Student: A tryptophan on a strand stands out in this site on the target, a DUF1330 domain-containing protein from Pseudomonadota.

The target's sequence is: MADLPNTNNEEIEKFKIIAQSDNDRPVLMLNLNRYRPEAEYPKGKLYKEYMTVLDQLLSEVGGEIKWRTKVHGTLVGSQNIHEAIGIWYPSHRAFLNLMSAPSSERNMLLRKEAVAHADLHRCEAD

The starting nanobody, numbered sequentially along its chain, is: EVQLVESGGGLVQAGGSLRLSCVASGIILSGRQMAWYRQPPGNERDWVATILGGFTNYADSVKGRFTVSRDNAKNTLYLQMNSLEPEDTATYYCWDFGSKIWGQGTLVTVSS

This is the structural model for those sequences.
């Protein structure tokens, strides 16, 4: 399998340390997505199916989409992003358990088909 | 070897209550993320409830009626099911996120 591009192992290790600590507080994960043409964002069948399975996966781990918004343009910077999504998790452990949830496999397949580019940032929960 | 064993299922009339148990061996349940799922006859497995530390979350269809909890001393996960409806009829399974293991299931049948 091809490795996920642009992973930051240092940040992933920091995340895991917090997840194993006695002070594992809620976290907001900022998702900056550009979708493949096949997803036909925002009204396409593939995009909608991906979001449906993502909502299911989030429920399984206790996560929640707090907000999402269409990106109409970039005034400064060079990113080409279609959507920004703020996803809240009750803990860093809950986020890591996305990979272990029963819906994870289906979600990962849909994500691979629908998402061309993603940035994932660890943010303050509020 | 990790093993999860569900019990406490049975036949109950609508409006009744049951408490399901999931006893774990080969792992310590304390602090782990665990969940209950159910499979209605002829359907796919549906998520019911999740517990992680003190955090709990429930499917909309069971919210307010079902409560997930655990007893760390007995290494047991519980699902308290109140105000049962015929639509709750299913085989109930526990799931451990860490080991990715299902239990064998326990059948709950709710009659009208």
């Amino acid at each position: 399998m091809a490795d996920l591009p642009n992973t930051n192992n240092e940040e992933i290790e920091k995340f895991k340390i917090i997840a194993q600590s006695d002070n594992d507080r809620p976290v907001l994960m900022l998702n900056l997505n550009r979708y493949r043409p096949e997803a036909e964002y925002p009204k396409g069948k593939l995009y909608k199916e991906y979001m449906t399975v993502l909502d299911q996966l989030l429920s399984e781990v206790g996560g929640e989409i707090k907000w999402r918004t269409k990106v109409h343009g970039t005034l400064v910077g060079s990113q080409n992003i279609h959507e920004a999504i703020g996803i809240w998790y009750p803990s860093h452990r809950a986020f890591l358990n996305l990979m272990s949830a029963p819906s994870s496999e289906r979600n990962m397949l849909l994500r691979k088909e629908a998402v061309a580019h993603a940035d994932l940032h660890r943010c303050e929960a509020d | 070897e990790v093993q999860l064993v569900e019990s406490g299922g049975g036949l109950v009339q609508a409006g009744g209550s049951l408490r399901l148990s999931c006893v774990a061996s080969g792992i310590i349940l304390s602090g782990r993320q665990m969940a209950w799922y159910r499979q209605p006859p002829g359907n796919e497995r549906d998520w019911v409830a999740t517990i992680l530390g003190g955090f709990t979350n429930y499917a909309d269809s069971v919210k307010g009626r079902f409560t997930v909890s655990r007893d760390n001393a007995k290494n047991t996960l519980y699902l308290q099911m109140n105000s049962l409806e015929p639509e709750d009829t299913a085989t109930y399974y526990c799931w451990d996120f860490g080991s990715k293991i299902w239990g064998q299931g326990t059948l709950v049948t709710v009659s009208s």

How should I read the comparisons?

Tutor: All structures and outcomes here are predictions, and experiments might disagree. Each candidate is built on the best design so far, the incumbent, and compared with it.

Student: What do Leu52Ser and Phe55Tyr do in the binder's CDR2?

Tutor: Computed binding goes down. Leu52 rests against target Ala94, whereas serine finds no steady partner. Tyr55 keeps phenylalanine's contacts with target Gly62 and Pro90 but loses the tryptophan, Trp88. Binder Phe97 also stops packing against target Ser100. Reduced packing is a plausible cause, though neither mutation is isolated.

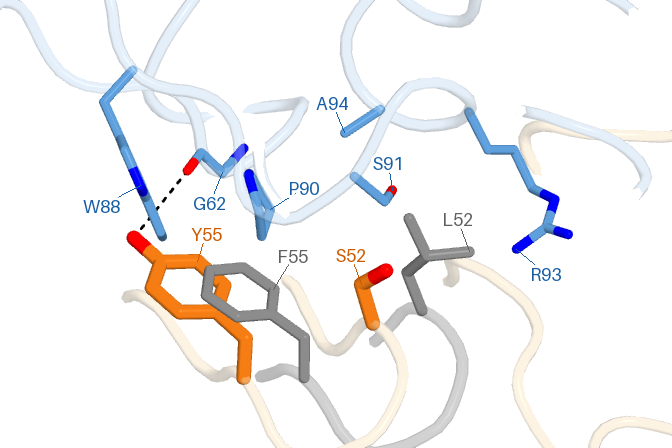
Leu52Ser and Phe55Tyr, with old side chains gray, new ones orange, and target residues including Trp88 and Ala94 blue. Throughout, dashed lines are the polar contacts of just the one model drawn; the text follows the consensus of the predictions, so the two can differ.

Student: And Leu52Phe alone?

Tutor: The modelled interaction gets much weaker, and the nanobody has no reliable placement. A rigid ring may fit poorly where leucine meets target Ala94.

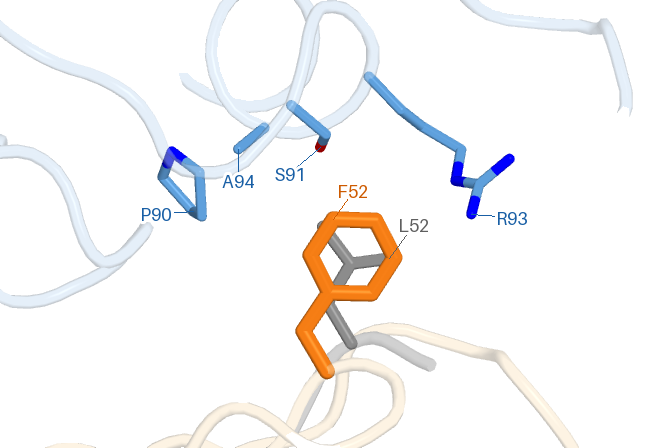
Leu52Phe beside target Arg93 and Ala94.

Student: What about Lys100Leu in CDR3?

Tutor: It is predicted to impair binding severely. Lysine lies against target Ser100; with leucine, the arrangement is uncertain. That polar spot may prefer a flexible, polar-tipped chain.

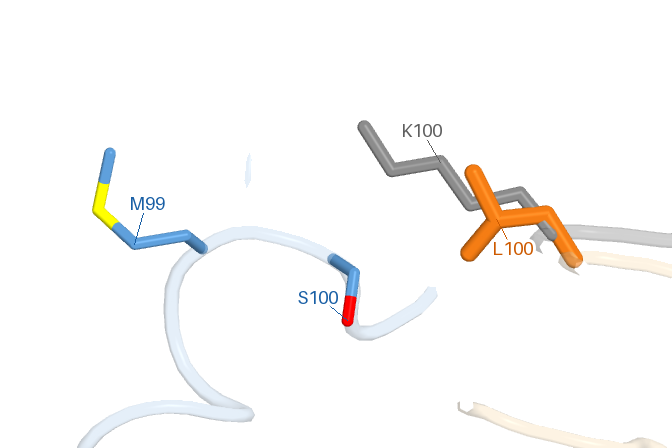
Lys100Leu near target Met99 and Ser100.

Student: How does Gln33Asp fare in CDR1?

Tutor: Computed binding goes down sharply, leaving no convincing complex. Glutamine touches and hydrogen-bonds to target Asn97. Aspartate is shorter, charged and lacks a side-chain donor, so it probably cannot stand in.

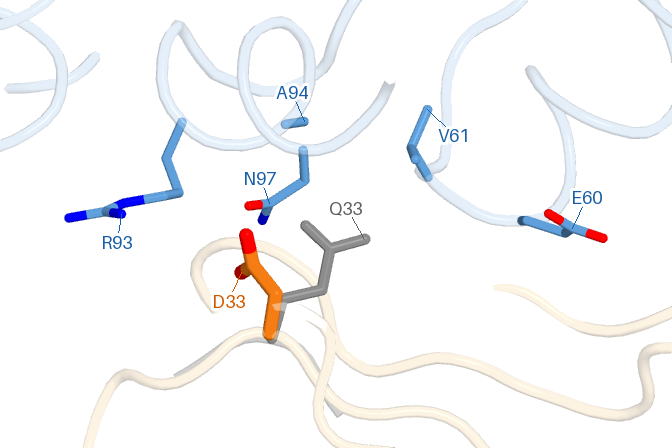
Gln33Asp laid onto the incumbent's pose, near target Val61 and Asn97.

Student: Suppose Asn57Tyr in CDR2 accompanies Phe97Ser in CDR3?

Tutor: The modelled interaction becomes far weaker, with no settled orientation. In the incumbent, Asn57 hydrogen-bonds to the target's Ser59 backbone, while Phe97 covers target Val61, Asn97, Ser100 and Ala101. Removing that ring could leave a hollow, but the tyrosine may also matter.

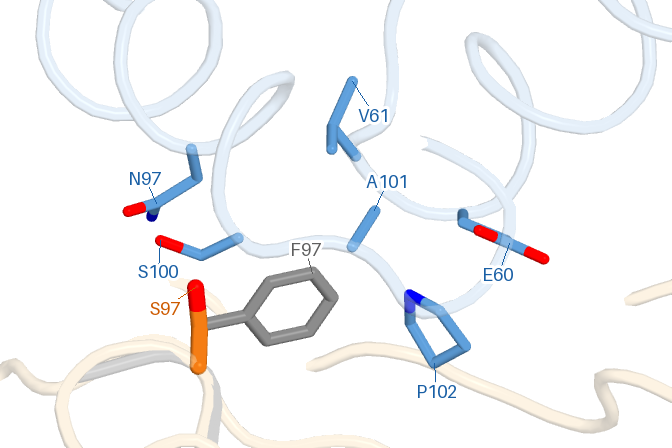
Phe97Ser superimposed on the incumbent's pose, with target Val61, Asn97 and Ala101.

Student: What happens with just Phe97Met?

Tutor: Computed binding goes far down, and the docking becomes unreliable. Methionine is still hydrophobic, which suggests that the patch around target Val61 needs the ring's broad, flat shape.

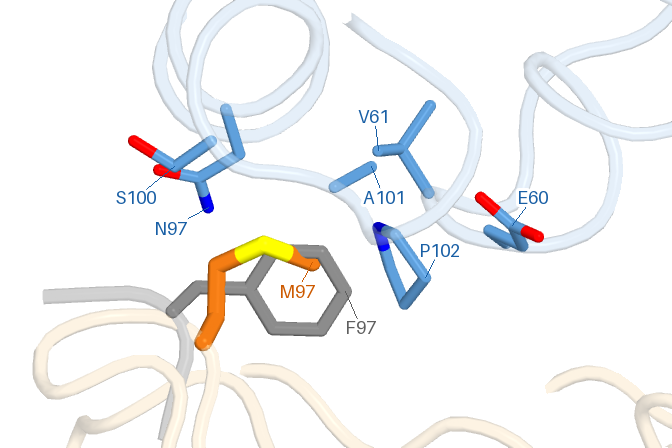
Phe97Met among target Val61, Asn97 and Ala101.

Student: And Thr50Ser with Phe55Ile, both in CDR2?

Tutor: Together they are predicted to impair binding greatly, and no clear pose emerges. Thr50 touches target Glu60 and hydrogen-bonds to its backbone. Serine retains the hydroxyl but lacks the methyl, while isoleucine removes the ring facing target Trp88 and Pro90. Either loss could be responsible.

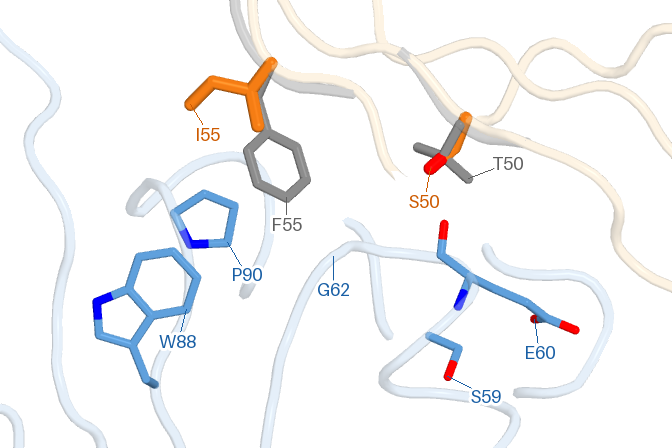
Thr50Ser and Phe55Ile overlaid on the incumbent's pose, near target Glu60, Trp88 and Pro90.

Student: What about Asn57Val with Trp95Leu in CDR3?

Tutor: The modelled interaction gets much weaker, its geometry unresolved. Valine's side chain cannot reproduce the hydrogen bond to target Ser59, and leucine offers target Pro102 less surface than tryptophan does. Their effects cannot be separated here.

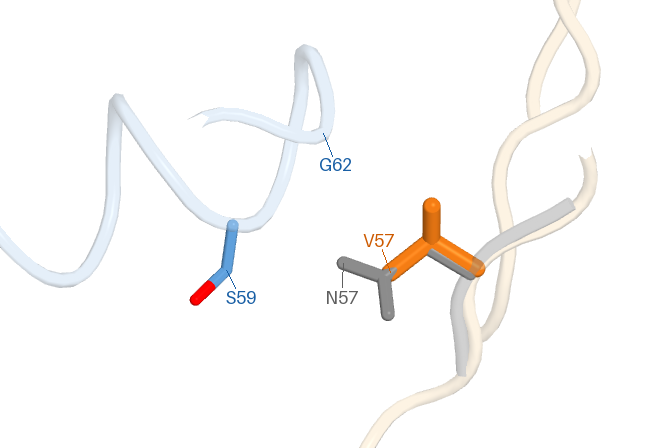
Asn57Val placed on the incumbent's pose, beside target Ser59 and Gly62.

Student: And Trp95Ile by itself?

Tutor: Computed binding goes down steeply, without a trustworthy pose. Proline rings often nestle against aromatic faces, and isoleucine has none to offer target Pro102.

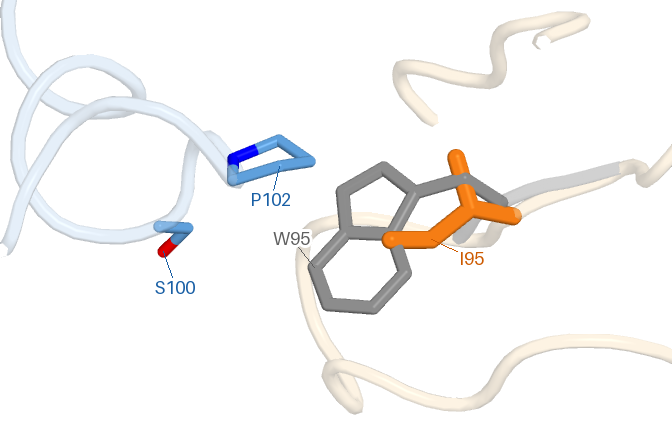
Trp95Ile laid onto the incumbent's pose, near target Ser100 and Pro102.

Student: What does Gly98Glu do in CDR3?

Tutor: It is predicted to improve binding, so this candidate becomes the incumbent. Glycine has no steady target contact, whereas glutamate forms a salt bridge with target Arg93. Pairing those opposite charges apparently outweighs the loss of binder Phe97's packing against target Ser100.

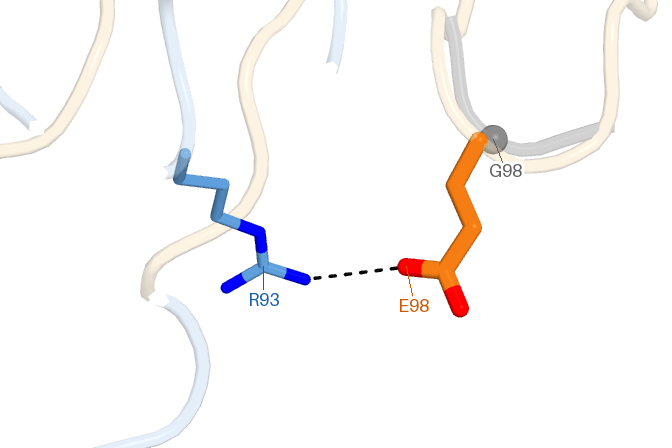
Gly98Glu with target Arg93.

Student: On that background, what about Arg32Tyr in CDR1 with Leu52Glu?

Tutor: The modelled interaction gets far weaker, and the partners' arrangement is unclear. Binder Arg32 has no steady contact to lose, but Leu52 does. Putting a charge against the methyl of target Ala94 may be costly, though tyrosine's share is unknown.

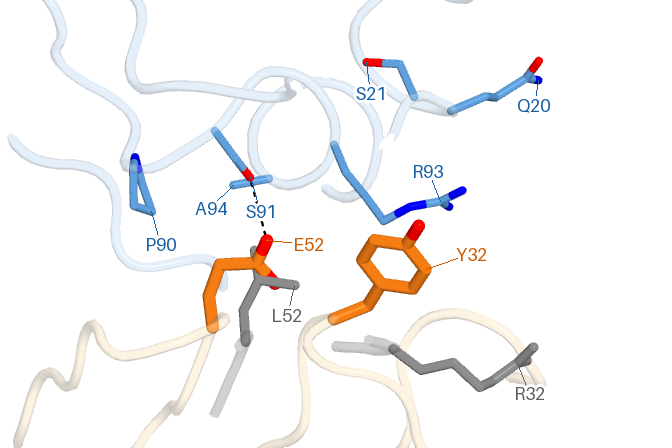
Arg32Tyr and Leu52Glu with target residues including Gln20, Arg93 and Ala94.

Student: How about Thr50His with Lys100Tyr?

Tutor: Computed binding goes down heavily, with no dependable placement. The original side chains meet target Glu60 and Ser100, respectively. Bulky rings might crowd either spot.

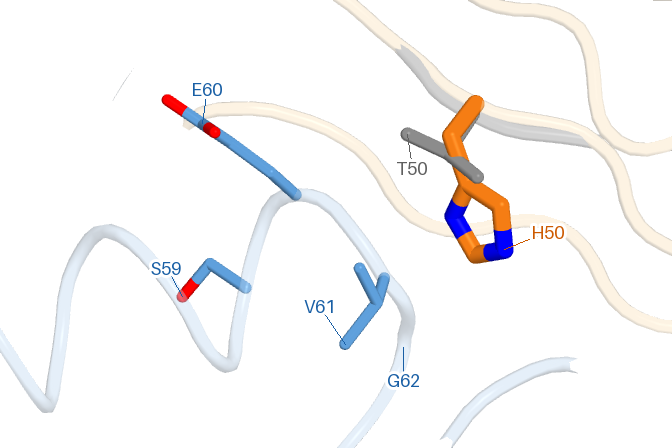
Thr50His overlaid on the incumbent's pose, beside target Ser59 and Glu60.

Student: And Trp95Met?

Tutor: This is predicted to impair binding greatly. Methionine loses the contact with target Pro102 and only grazes target Ser100. As with isoleucine, being hydrophobic seems insufficient.

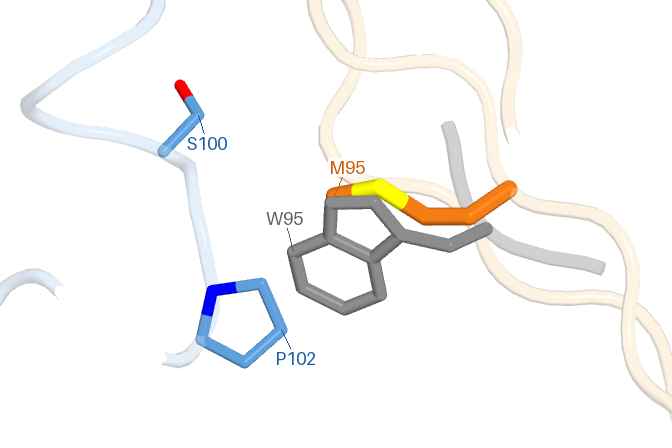
Trp95Met near target Ser100 and Pro102.

Student: What comes of Arg32Leu?

Tutor: The modelled interaction gets stronger, and Leu32 joins Glu98 in the incumbent. Arginine has no steady partner, and leucine merely brushes target Arg93, so direct contact explains little. Elsewhere, binder Trp95 gains a hydrogen bond to the backbone of target Ser100, and binder Phe97 packs against that serine again. Removing a positive charge near target Arg93 may ease repulsion.

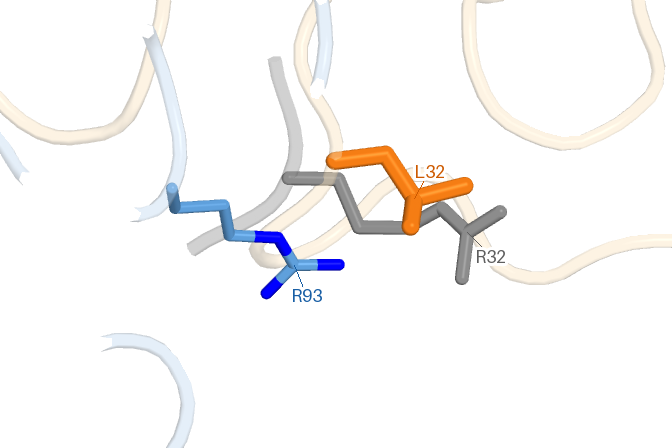
Arg32Leu beside target Arg93.

Student: What about Gly53Asn with Asn57Lys in CDR2?

Tutor: Computed binding goes up, and both mutations carry forward. Binder position 53 has no steady target contact before or after. Lys57 trades the hydrogen bond to the target's Ser59 backbone for one to its Gly63 backbone, and lies along target Gly62. Binder Leu52 gains contact with target Arg93, while binder Gln33 stops packing against target Asn97. Lysine's reach may suit this loop, but neither mutation can take sole credit.

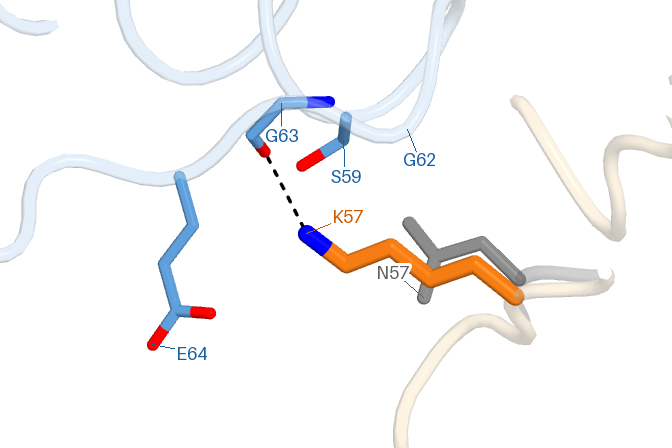
Asn57Lys with target Ser59, Gly62 and Gly63.

Student: And Gln33Tyr?

Tutor: The modelled interaction gets much weaker. By now Gln33 touches target Val61 and hydrogen-bonds to its backbone and to target Asn97. Tyrosine keeps the Val61 contacts and presses against target Arg93, Ala94 and Asn97, but loses the hydrogen bond to that asparagine. Binder Leu52 loses its packing, and binder Trp95 its hydrogen bond. The ring seems to gain contacts at its neighbours' expense.

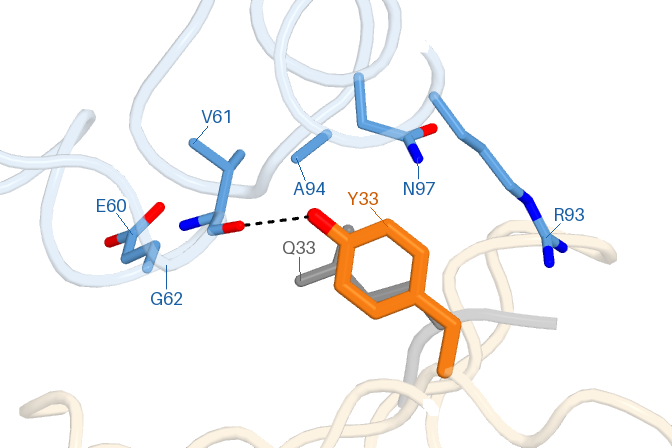
Gln33Tyr among target Val61, Arg93, Ala94 and Asn97.

Student: Which design comes out best overall?

Tutor: The one carrying Arg32Leu, Gly53Asn, Asn57Lys and Gly98Glu, whose computed binding is far above the starting design's.

Its sequence is: EVQLVESGGGLVQAGGSLRLSCVASGIILSGLQMAWYRQPPGNERDWVATILNGFTKYADSVKGRFTVSRDNAKNTLYLQMNSLEPEDTATYYCWDFESKIWGQGTLVTVSS

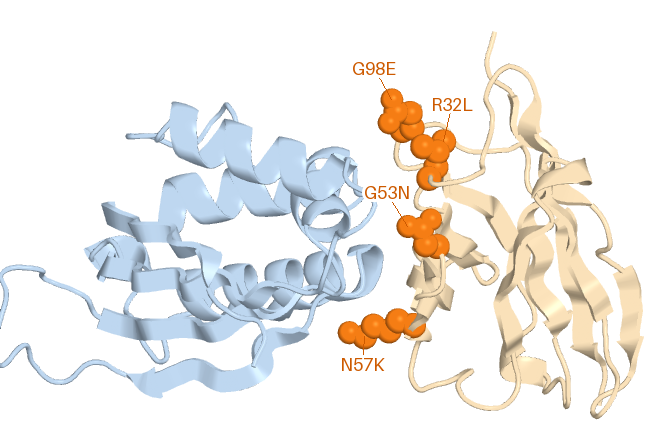
The final complex, with the target pale blue, the binder pale orange and side chains that differ from the start as orange spheres.

Student: So what does this target want from a binder?

Tutor: The predictions favor aromatic faces on the binder: Trp95 against target Pro102, Phe97 over target Val61 and Ala101, and probably Phe55 against target Trp88 and Pro90. The nanobody's framework residues Tyr37, Trp47 and Trp102 add packing, though no candidate varies them.

Among those rings, they favor moderately sized binder residues: hydrogen-bonding Gln33, aliphatic Leu52 and, less certainly, Thr50. Near target Arg93, they favor an acid at binder position 98 and leucine over arginine at 32. Binder Lys57, reaching the target's loop backbone, is supported only together with Asn53.

The predictions argue against replacing the rings at binder positions 95 and 97, even with other hydrophobic side chains, against adding rings at 33 or 52, and against aspartate at 33 or leucine at 100.